The binder in this story covers a patch of a phosphoesterase from Oceanidesulfovibrio where helices, loops and a short stretch of strand meet. The surface mixes methionines, leucines and a proline with histidines and a few charged side chains.

The target sequence: MLLAVLSDTHLDHPDARFSAIYDRYLAPADILLHCGDIVSPSMLHHLMMHPDLKAVGGNMDYWGVREMLTDTVSFEAEGFVVGAVHGWGSGHGLAEKVAAAFGQEYDLVCFGHTHVYQHSEIDGIHVVNPGSVTQPRKGPPSIAYVYLEKDEPIRVEVIPLDSM

The starting binder, a nanobody of 118 residues: QVQLVESGGGLVQAGGSLRLSCAASGSTFSIVMMGWYRQAPGKERELVAAIFSFDGAIYYADSVKGRFTISRDNAKNTVYLQMNSLKPEDTAVYYCAAKLLYRSRLYWGQGTQVTVSS

Folding the sequences together gives this model.
Amino acid sequence: MLLAVLSDTHLDHPDARFSAIYDRYLAPADILLHCGDIVSPSMLHHLMMHPDLKAVGGNMDYWGVREMLTDTVSFEAEGFVVGAVHGWGSGHGLAEKVAAAFGQEYDLVCFGHTHVYQHSEIDGIHVVNPGSVTQPRKGPPSIAYVYLEKDEPIRVEVIPLDSM
Amino acid sequence: QVQLVESGGGLVQAGGSLRLSCAASGSTFSIVMMGWYRQAPGKERELVAAIFSFDGAIYYADSVKGRFTISRDNAKNTVYLQMNSLKPEDTAVYYCAAKLLYRSRLYWGQGTQVTVSS
Repeated sequence: MLLAVLSDTHLDHPDARFSAIYDRYLAPADILLHCGDIVSPSMLHHLMMHPDLKAVGGNMDYWGVREMLTDTVSFEAEGFVVGAVHGWGSGHGLAEKVAAAFGQEYDLVCFGHTHVYQHSEIDGIHVVNPGSVTQPRKGPPSIAYVYLEKDEPIRVEVIPLDSM
Repeated sequence: QVQLVESGGGLVQAGGSLRLSCAASGSTFSIVMMGWYRQAPGKERELVAAIFSFDGAIYYADSVKGRFTISRDNAKNTVYLQMNSLKPEDTAVYYCAAKLLYRSRLYWGQGTQVTVSS
């Protein structure tokens, strides 16, 4: 099972670059997980076309988009418990705060907010920030692929994207 | 919990028209999107058209723009796909789909076959 994780797209509409990213990397995934800051209704429309979209609200999401989203999501896939939240505050120590907020019943938690790709293992939890598709603060724009297979270790892969 | 029942598929000659219907029943209050996907033999399921109930937006795939029209009858919880100027490459099983508020997965109908002969 392939989980595609993206965050912090910050687009007023799905432009040609995003549409190409969607077709190549997002549409083929079994689950699409967006960790917030989408931000527009037309971007949400595009994401909703995916057969299994999971999305949380971010601090910059437009009011009409935010109403359609929850603060967190939680689900099971291949025997793994997965959670997601956008994140909050300055971002300092945020991976640790996210891990603590979800707890050790979670195998994987995903977040955004910082625009920085990160994969950490904290108290047995994989904590993943896919970075930003459009506005990275460190390194290239990115998404994350997470491979979930029952009774196998979780595998996380950064997918660097072309710059805007 | 939502159930989707498609109808209107069949055999038609190229250049012809068909109208597909999808009736939704169950917990329809929370439907935020309904749409049509299609799958030709040996190909991936692809989005054809969608209508978003929360803001009224409509999407069409480039391959069907100008030929297909999606519409909704809210009183009947039914979405329609009017397919005009049909081509052999439109041959596929057409699936109705619905997305519910705060639910991740699309709900799917069983599909209806559309066959366009040359």

Every structure and every change in binding here is computed rather than measured. Residues are numbered sequentially along each chain, with no antibody numbering scheme. Each candidate is made from the best design so far, the working design, and compared with it.

We begin with L106F in the binder's CDR3 loop. The starting design cannot be placed reliably on the target, so the leucine's contacts are unknown. All told, the variant is predicted to bind more strongly, and it becomes the working design. F106 rests against target M49 and P51, and its backbone hydrogen-bonds to that of P51. The broad ring probably gives the loop a firmer seat on these nonpolar residues.

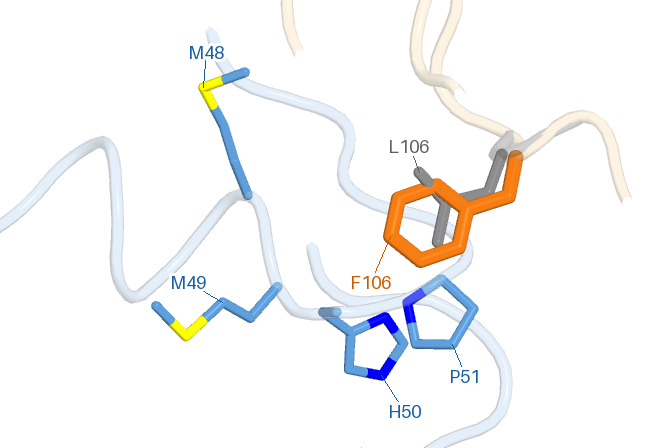
L106F beside target M48, M49, H50 and P51, with the old side chain gray, the new one orange and the target's residues blue. Dashes in these pictures mark polar contacts in a single prediction; the text counts only contacts that most of the models share.

D55L, in CDR2, replaces an aspartate that hydrogen-bonds to target H45. Of the two designs, the better predicted binder is the working design, by far. The variant has no dependable pose. Leucine is similar in size but greasy, so the loss of the charged group may be to blame.

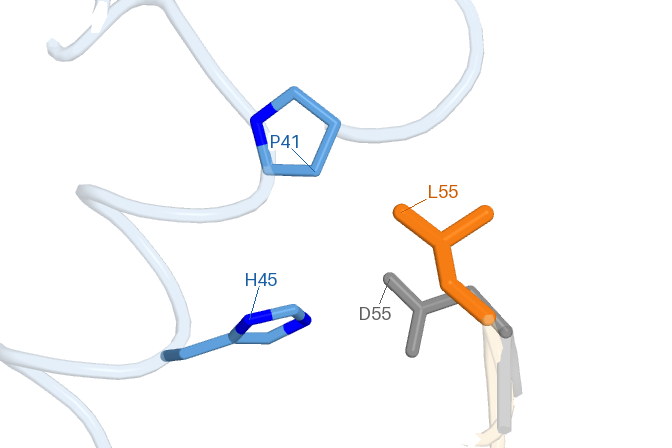
D55L laid onto the earlier design's pose, near target P41 and H45.

F52T swaps a CDR2 ring that lies against target H45, M48 and M49. This seems to hurt predicted binding badly, and the binder's placement becomes uncertain. Threonine is probably too small to span those residues.

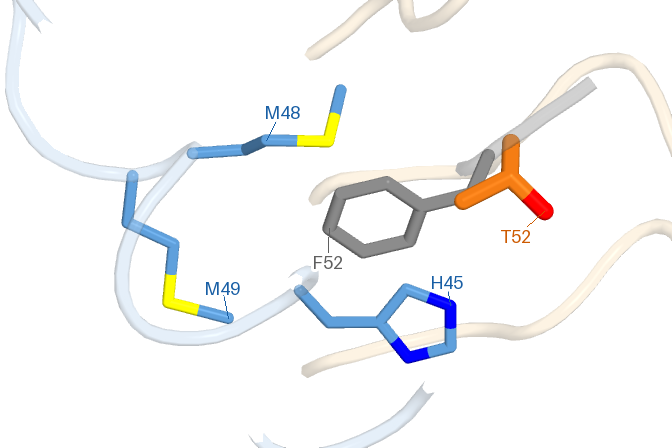
F52T overlaid on the earlier pose, with target H45, M48 and M49.

L101F puts a ring where a CDR3 leucine touches target M68. On balance, the variant is expected to bind more weakly. Its contacts cannot be read with confidence, but the larger, flatter side chain may fit the methionine less well.

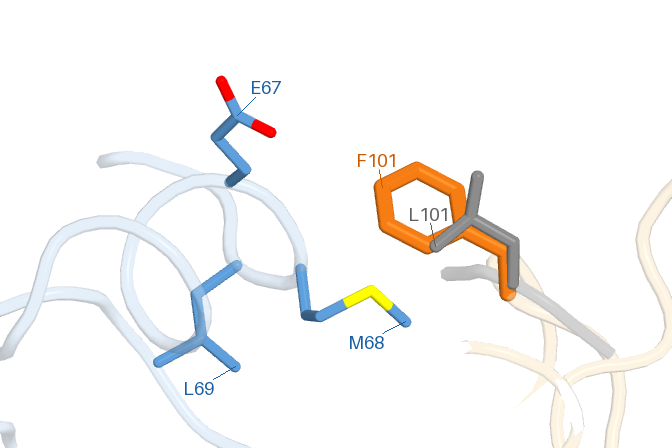
L101F beside target E67, M68 and L69.

D55N returns to the aspartate bonded to target H45, keeping its shape and removing its charge. Between this candidate and the working design, the prediction strongly favors the working design. No clear pose emerges. Since asparagine can also form hydrogen bonds, that ability alone seems not to account for aspartate's value.

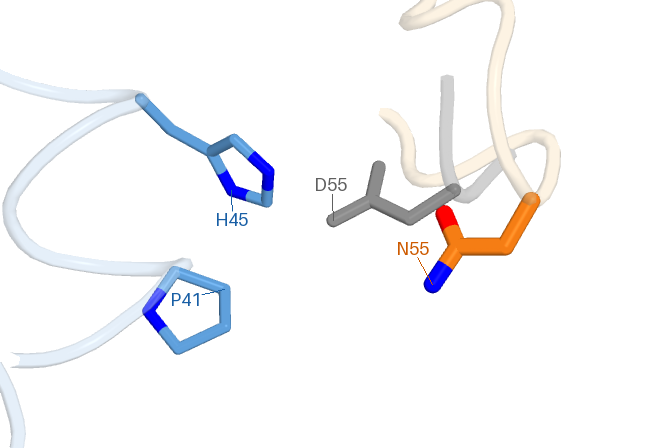
D55N laid onto the earlier pose, near target P41 and H45.

F52L/F54L exchanges two CDR2 rings for leucines. Both touch target H45 and M48, with F52 also reaching target M49 and F54 target M68. The pair appears to do heavy damage to modelled binding, leaving no reliable placement. Nonpolar character alone seems insufficient at one or both positions.

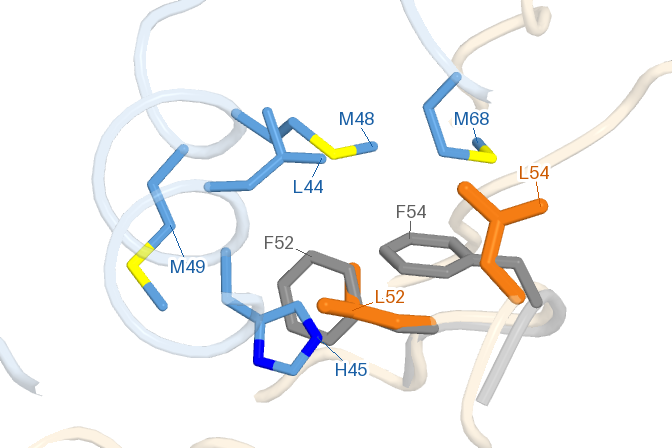
F52L/F54L overlaid on the earlier pose, with target L44, H45, M48, M49 and M68.

F54Y/D55Q adds a hydroxyl to the ring lying on target H45, M48 and M68, and replaces the aspartate bonded to H45 with a longer amide. Overall, this variant is predicted to bind far more weakly, and its pose is unresolved. Losing binder D55 could be enough, given the earlier swaps there, so we learn little about the tyrosine.

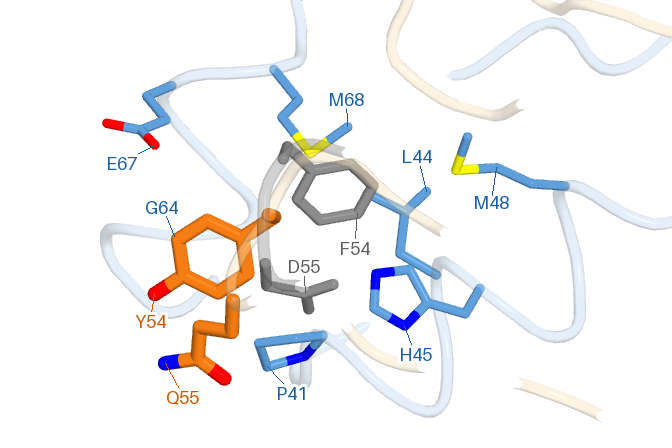
F54Y/D55Q with nearby target residues, including H45, M48, E67 and M68.

F54Q trades that same ring, on target H45, M48 and M68, for a flexible polar side chain. Of the two designs, the better predicted binder is the variant, which becomes the working design. Q54 hydrogen-bonds to target E67, suggesting that a polar residue suits this spot. Other contacts shift too: binder M33 moves from target M48 to M49, which binder A50 also picks up and F52 releases. Binder D55 loses its hydrogen bond to target H45, so that bond is evidently dispensable.

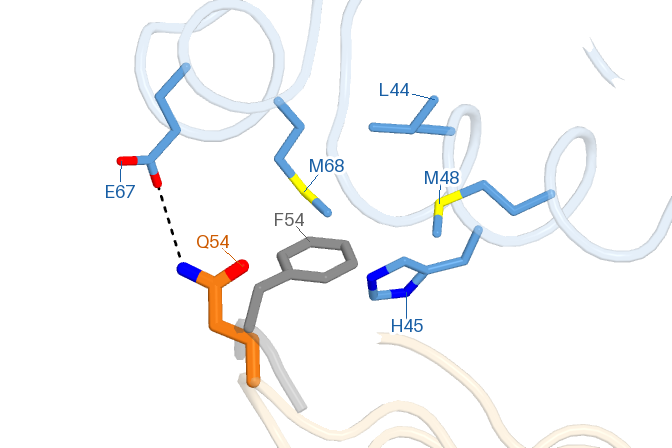
F54Q beside target L44, H45, M48, E67 and M68.

L101V/Y102M changes two CDR3 neighbors. L101 touches target M68, while Y102 lies across target M68, L69 and T70 and hydrogen-bonds to the backbone of E67. The swaps seem to hurt predicted binding severely, and no trustworthy pose remains. Valine's shorter reach and the loss of tyrosine's ring and hydroxyl could both contribute.

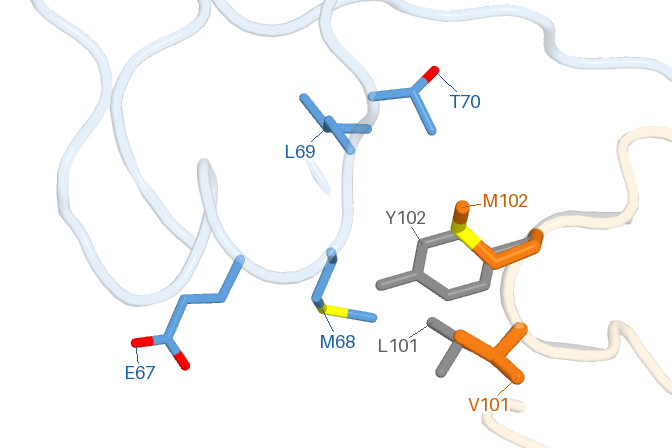
L101V/Y102M beside target E67, M68, L69 and T70.

F52L/K99E replaces the ring on target H45 and M48 and reverses the charge of a CDR3 lysine that also leans on M48. Taken together, the swaps give a far weaker predicted binder that cannot be placed with confidence. The missing ring is a plausible cause, though the charge reversal may add to it.

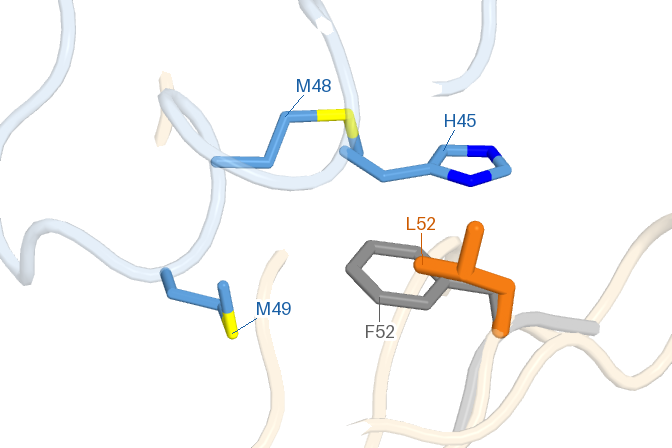
F52L laid onto the earlier pose, with target H45, M48 and M49.

L101A trims the leucine on target M68 to a methyl group. Of the pair, the working design is expected to bind better. A101 makes no lasting contact with the target. With both a larger and a smaller residue falling short, leucine looks well sized for this gap.

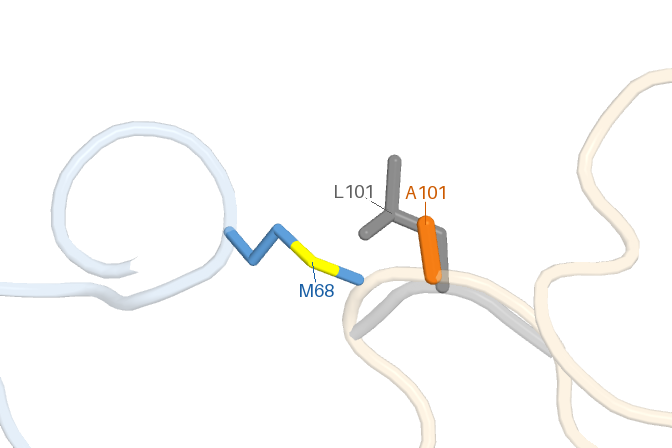
L101A beside target M68.

D55E/F106W enlarges two side chains: the aspartate, which now only grazes target H45, and the ring on target M49, H50 and P51. The combination looks very harmful to predicted binding and leaves the pose in doubt. Each swap preserves the general chemistry, so extra size at either site may be the problem.

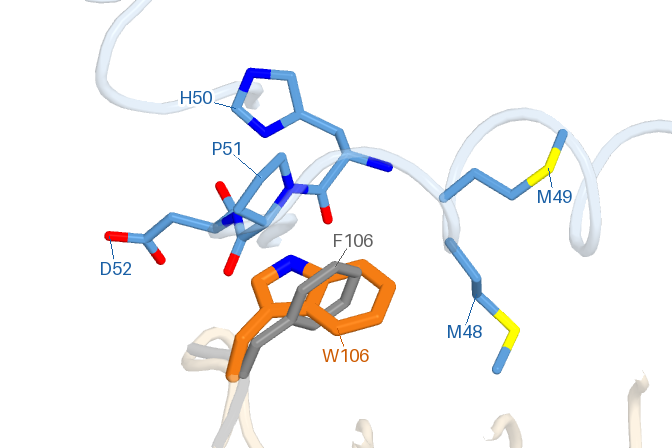
F106W overlaid on the earlier pose, with target M48, M49, H50, P51 and D52.

F106G removes the side chain covering target M49, H50 and P51, at a residue whose backbone also bonds to P51. All told, the variant is computed to bind far more weakly, with no settled pose. Glycine could still make the backbone bond, which suggests that the ring's packing matters, or that glycine leaves the loop too flexible.

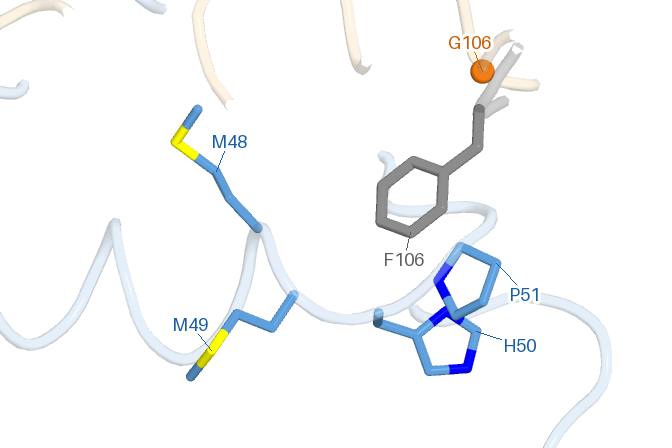
F106G laid onto the earlier pose, with target M48, M49, H50 and P51.

S104Y replaces a CDR3 serine that hydrogen-bonds to target D52 and K54 and pairs backbones with target L53. Of the two designs, neither is clearly the better predicted binder, so the serine stays. Y104 keeps the backbone pairing and trades the other bonds for packing against target M48 and L53 and a bond to the backbone of M68. Elsewhere, binder M33 gains target M48, and K99 bonds to the backbone of target M48 and H50. Binder A50 and W108 lose target M49 and P51, respectively. The gains and losses may simply cancel.

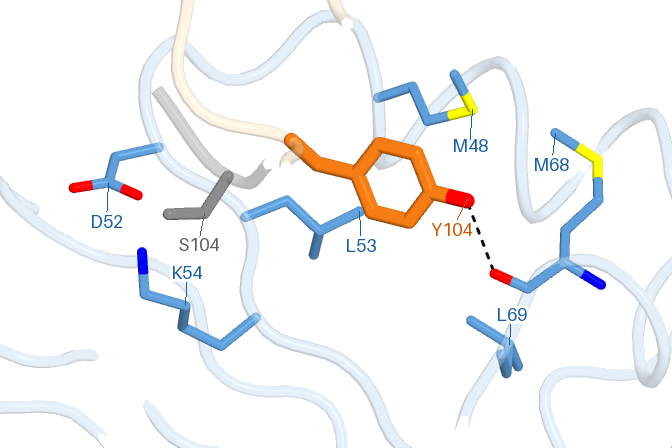
S104Y beside target M48, D52, L53, K54, M68 and L69.

S53L/K99R changes a CDR2 serine with no consistent target contact, along with the lysine on target M48. This seems to help predicted binding, and both swaps are carried forward. Binder L53 still finds no regular partner, while R99 keeps the packing and hydrogen-bonds to the backbone of target M48 and H50. Arginine's forked tip suits backbone carbonyls, offering a possible explanation, but neither swap is tested alone.

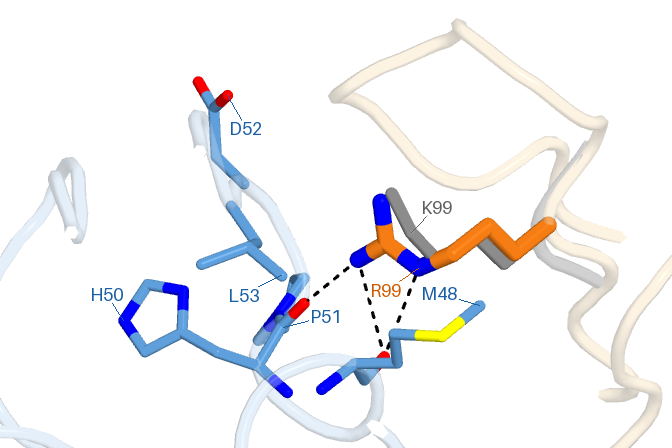
K99R beside target M48, H50, P51, D52 and L53.

Q54E/R103E introduces two acids. Q54 by now only brushes target M68, and R103, in CDR3, has no persistent contact. Overall, the variant is predicted to bind more strongly and becomes the working design. E103 has no stable partner either, and E54 sits near the like charge of target E67, which would normally be unfavorable. Binder Y59 gains a hydrogen bond to target H45, but the swapped residues' own contacts do not explain the result.

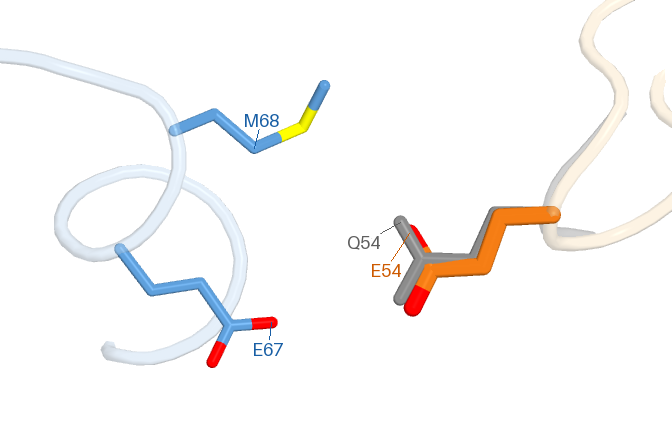
Q54E beside target E67 and M68.

A50Y puts a large ring in place of a CDR2 alanine touching target M49. Of the two, the working design is by far the better predicted binder. Y50 still touches that methionine, but binder M33 and F52 lose it, and V32 loses target M48. The tyrosine probably crowds its neighbors off the surface.

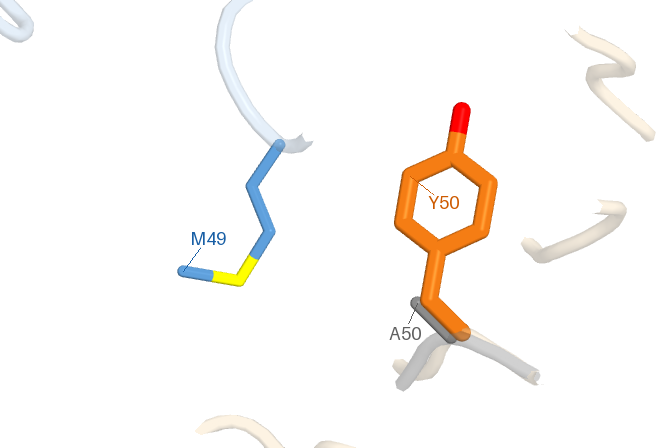
A50Y beside target M49.

R99Q/Y102F alters two residues that bond to the target's backbone: the arginine at target M48 and H50, and the tyrosine at target E67. The swaps seem to hurt predicted binding greatly, and the binder has no convincing placement. Glutamine is shorter and neutral, and phenylalanine lacks the hydroxyl, so lost hydrogen bonds are a likely cause, though the two effects cannot be separated.

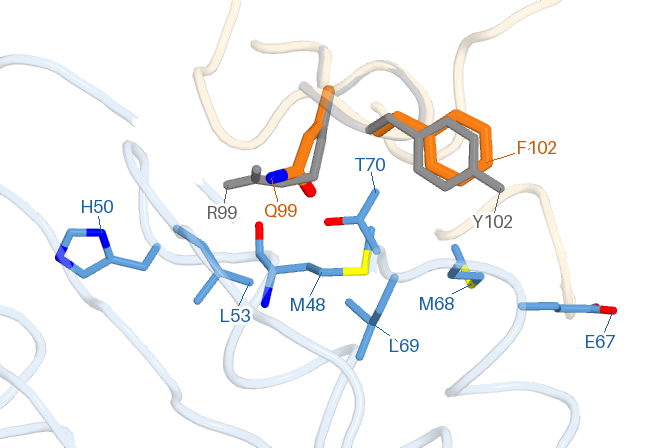
R99Q/Y102F overlaid on the earlier pose, with target residues including M48, H50, E67 and M68.

The best design overall carries S53L/F54E/K99R/R103E/L106F, with position 54 reaching glutamate by way of glutamine. It is predicted to bind far better than the start, and its interface is modelled with confidence.

Its sequence: QVQLVESGGGLVQAGGSLRLSCAASGSTFSIVMMGWYRQAPGKERELVAAIFLEDGAIYYADSVKGRFTISRDNAKNTVYLQMNSLKPEDTAVYYCAARLLYESRFYWGQGTQVTVSS

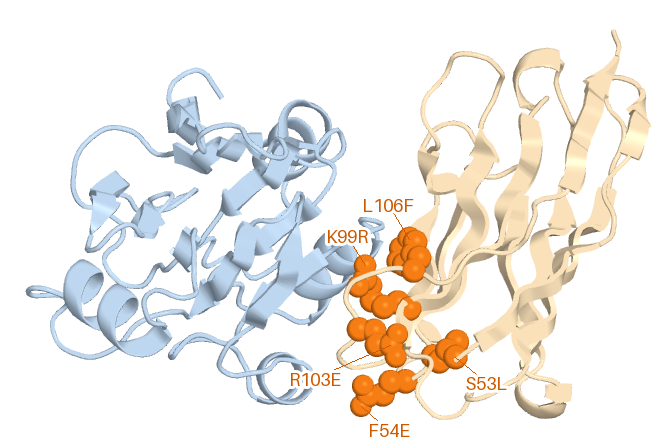
The whole final complex, with the target pale blue, the binder pale orange and side chains that differ from the start shown as orange spheres.

What the predictions favor on this target is close packing around its M48, M49 and M68, together with hydrogen bonds to its backbone. Phenylalanine is preferred at binder position 106, over target M49, H50 and P51, and at position 52, over target H45, M48 and M49. Position 101 does best with a medium-sized leucine against target M68. A small residue at binder position 50 appears to leave room for M33 and F52 around target M49, which binder Y37, L47 and Y59 also contact.

For the backbone bonds, the favored design uses arginine at 99 and tyrosine at 102, although the evidence for both comes from paired swaps. Binder position 104 pairs with target L53 whether it holds serine or tyrosine. In CDR2, position 54 does better with a polar side chain than with phenylalanine, and position 55 favors aspartate, for reasons its contacts leave unclear.

The predictions argue against shrinking the binder's rings at 52 and 106, adding bulk at 50, resizing L101 or replacing D55. Even a swap as mild-looking as aspartate to asparagine can carry a large predicted cost on this surface.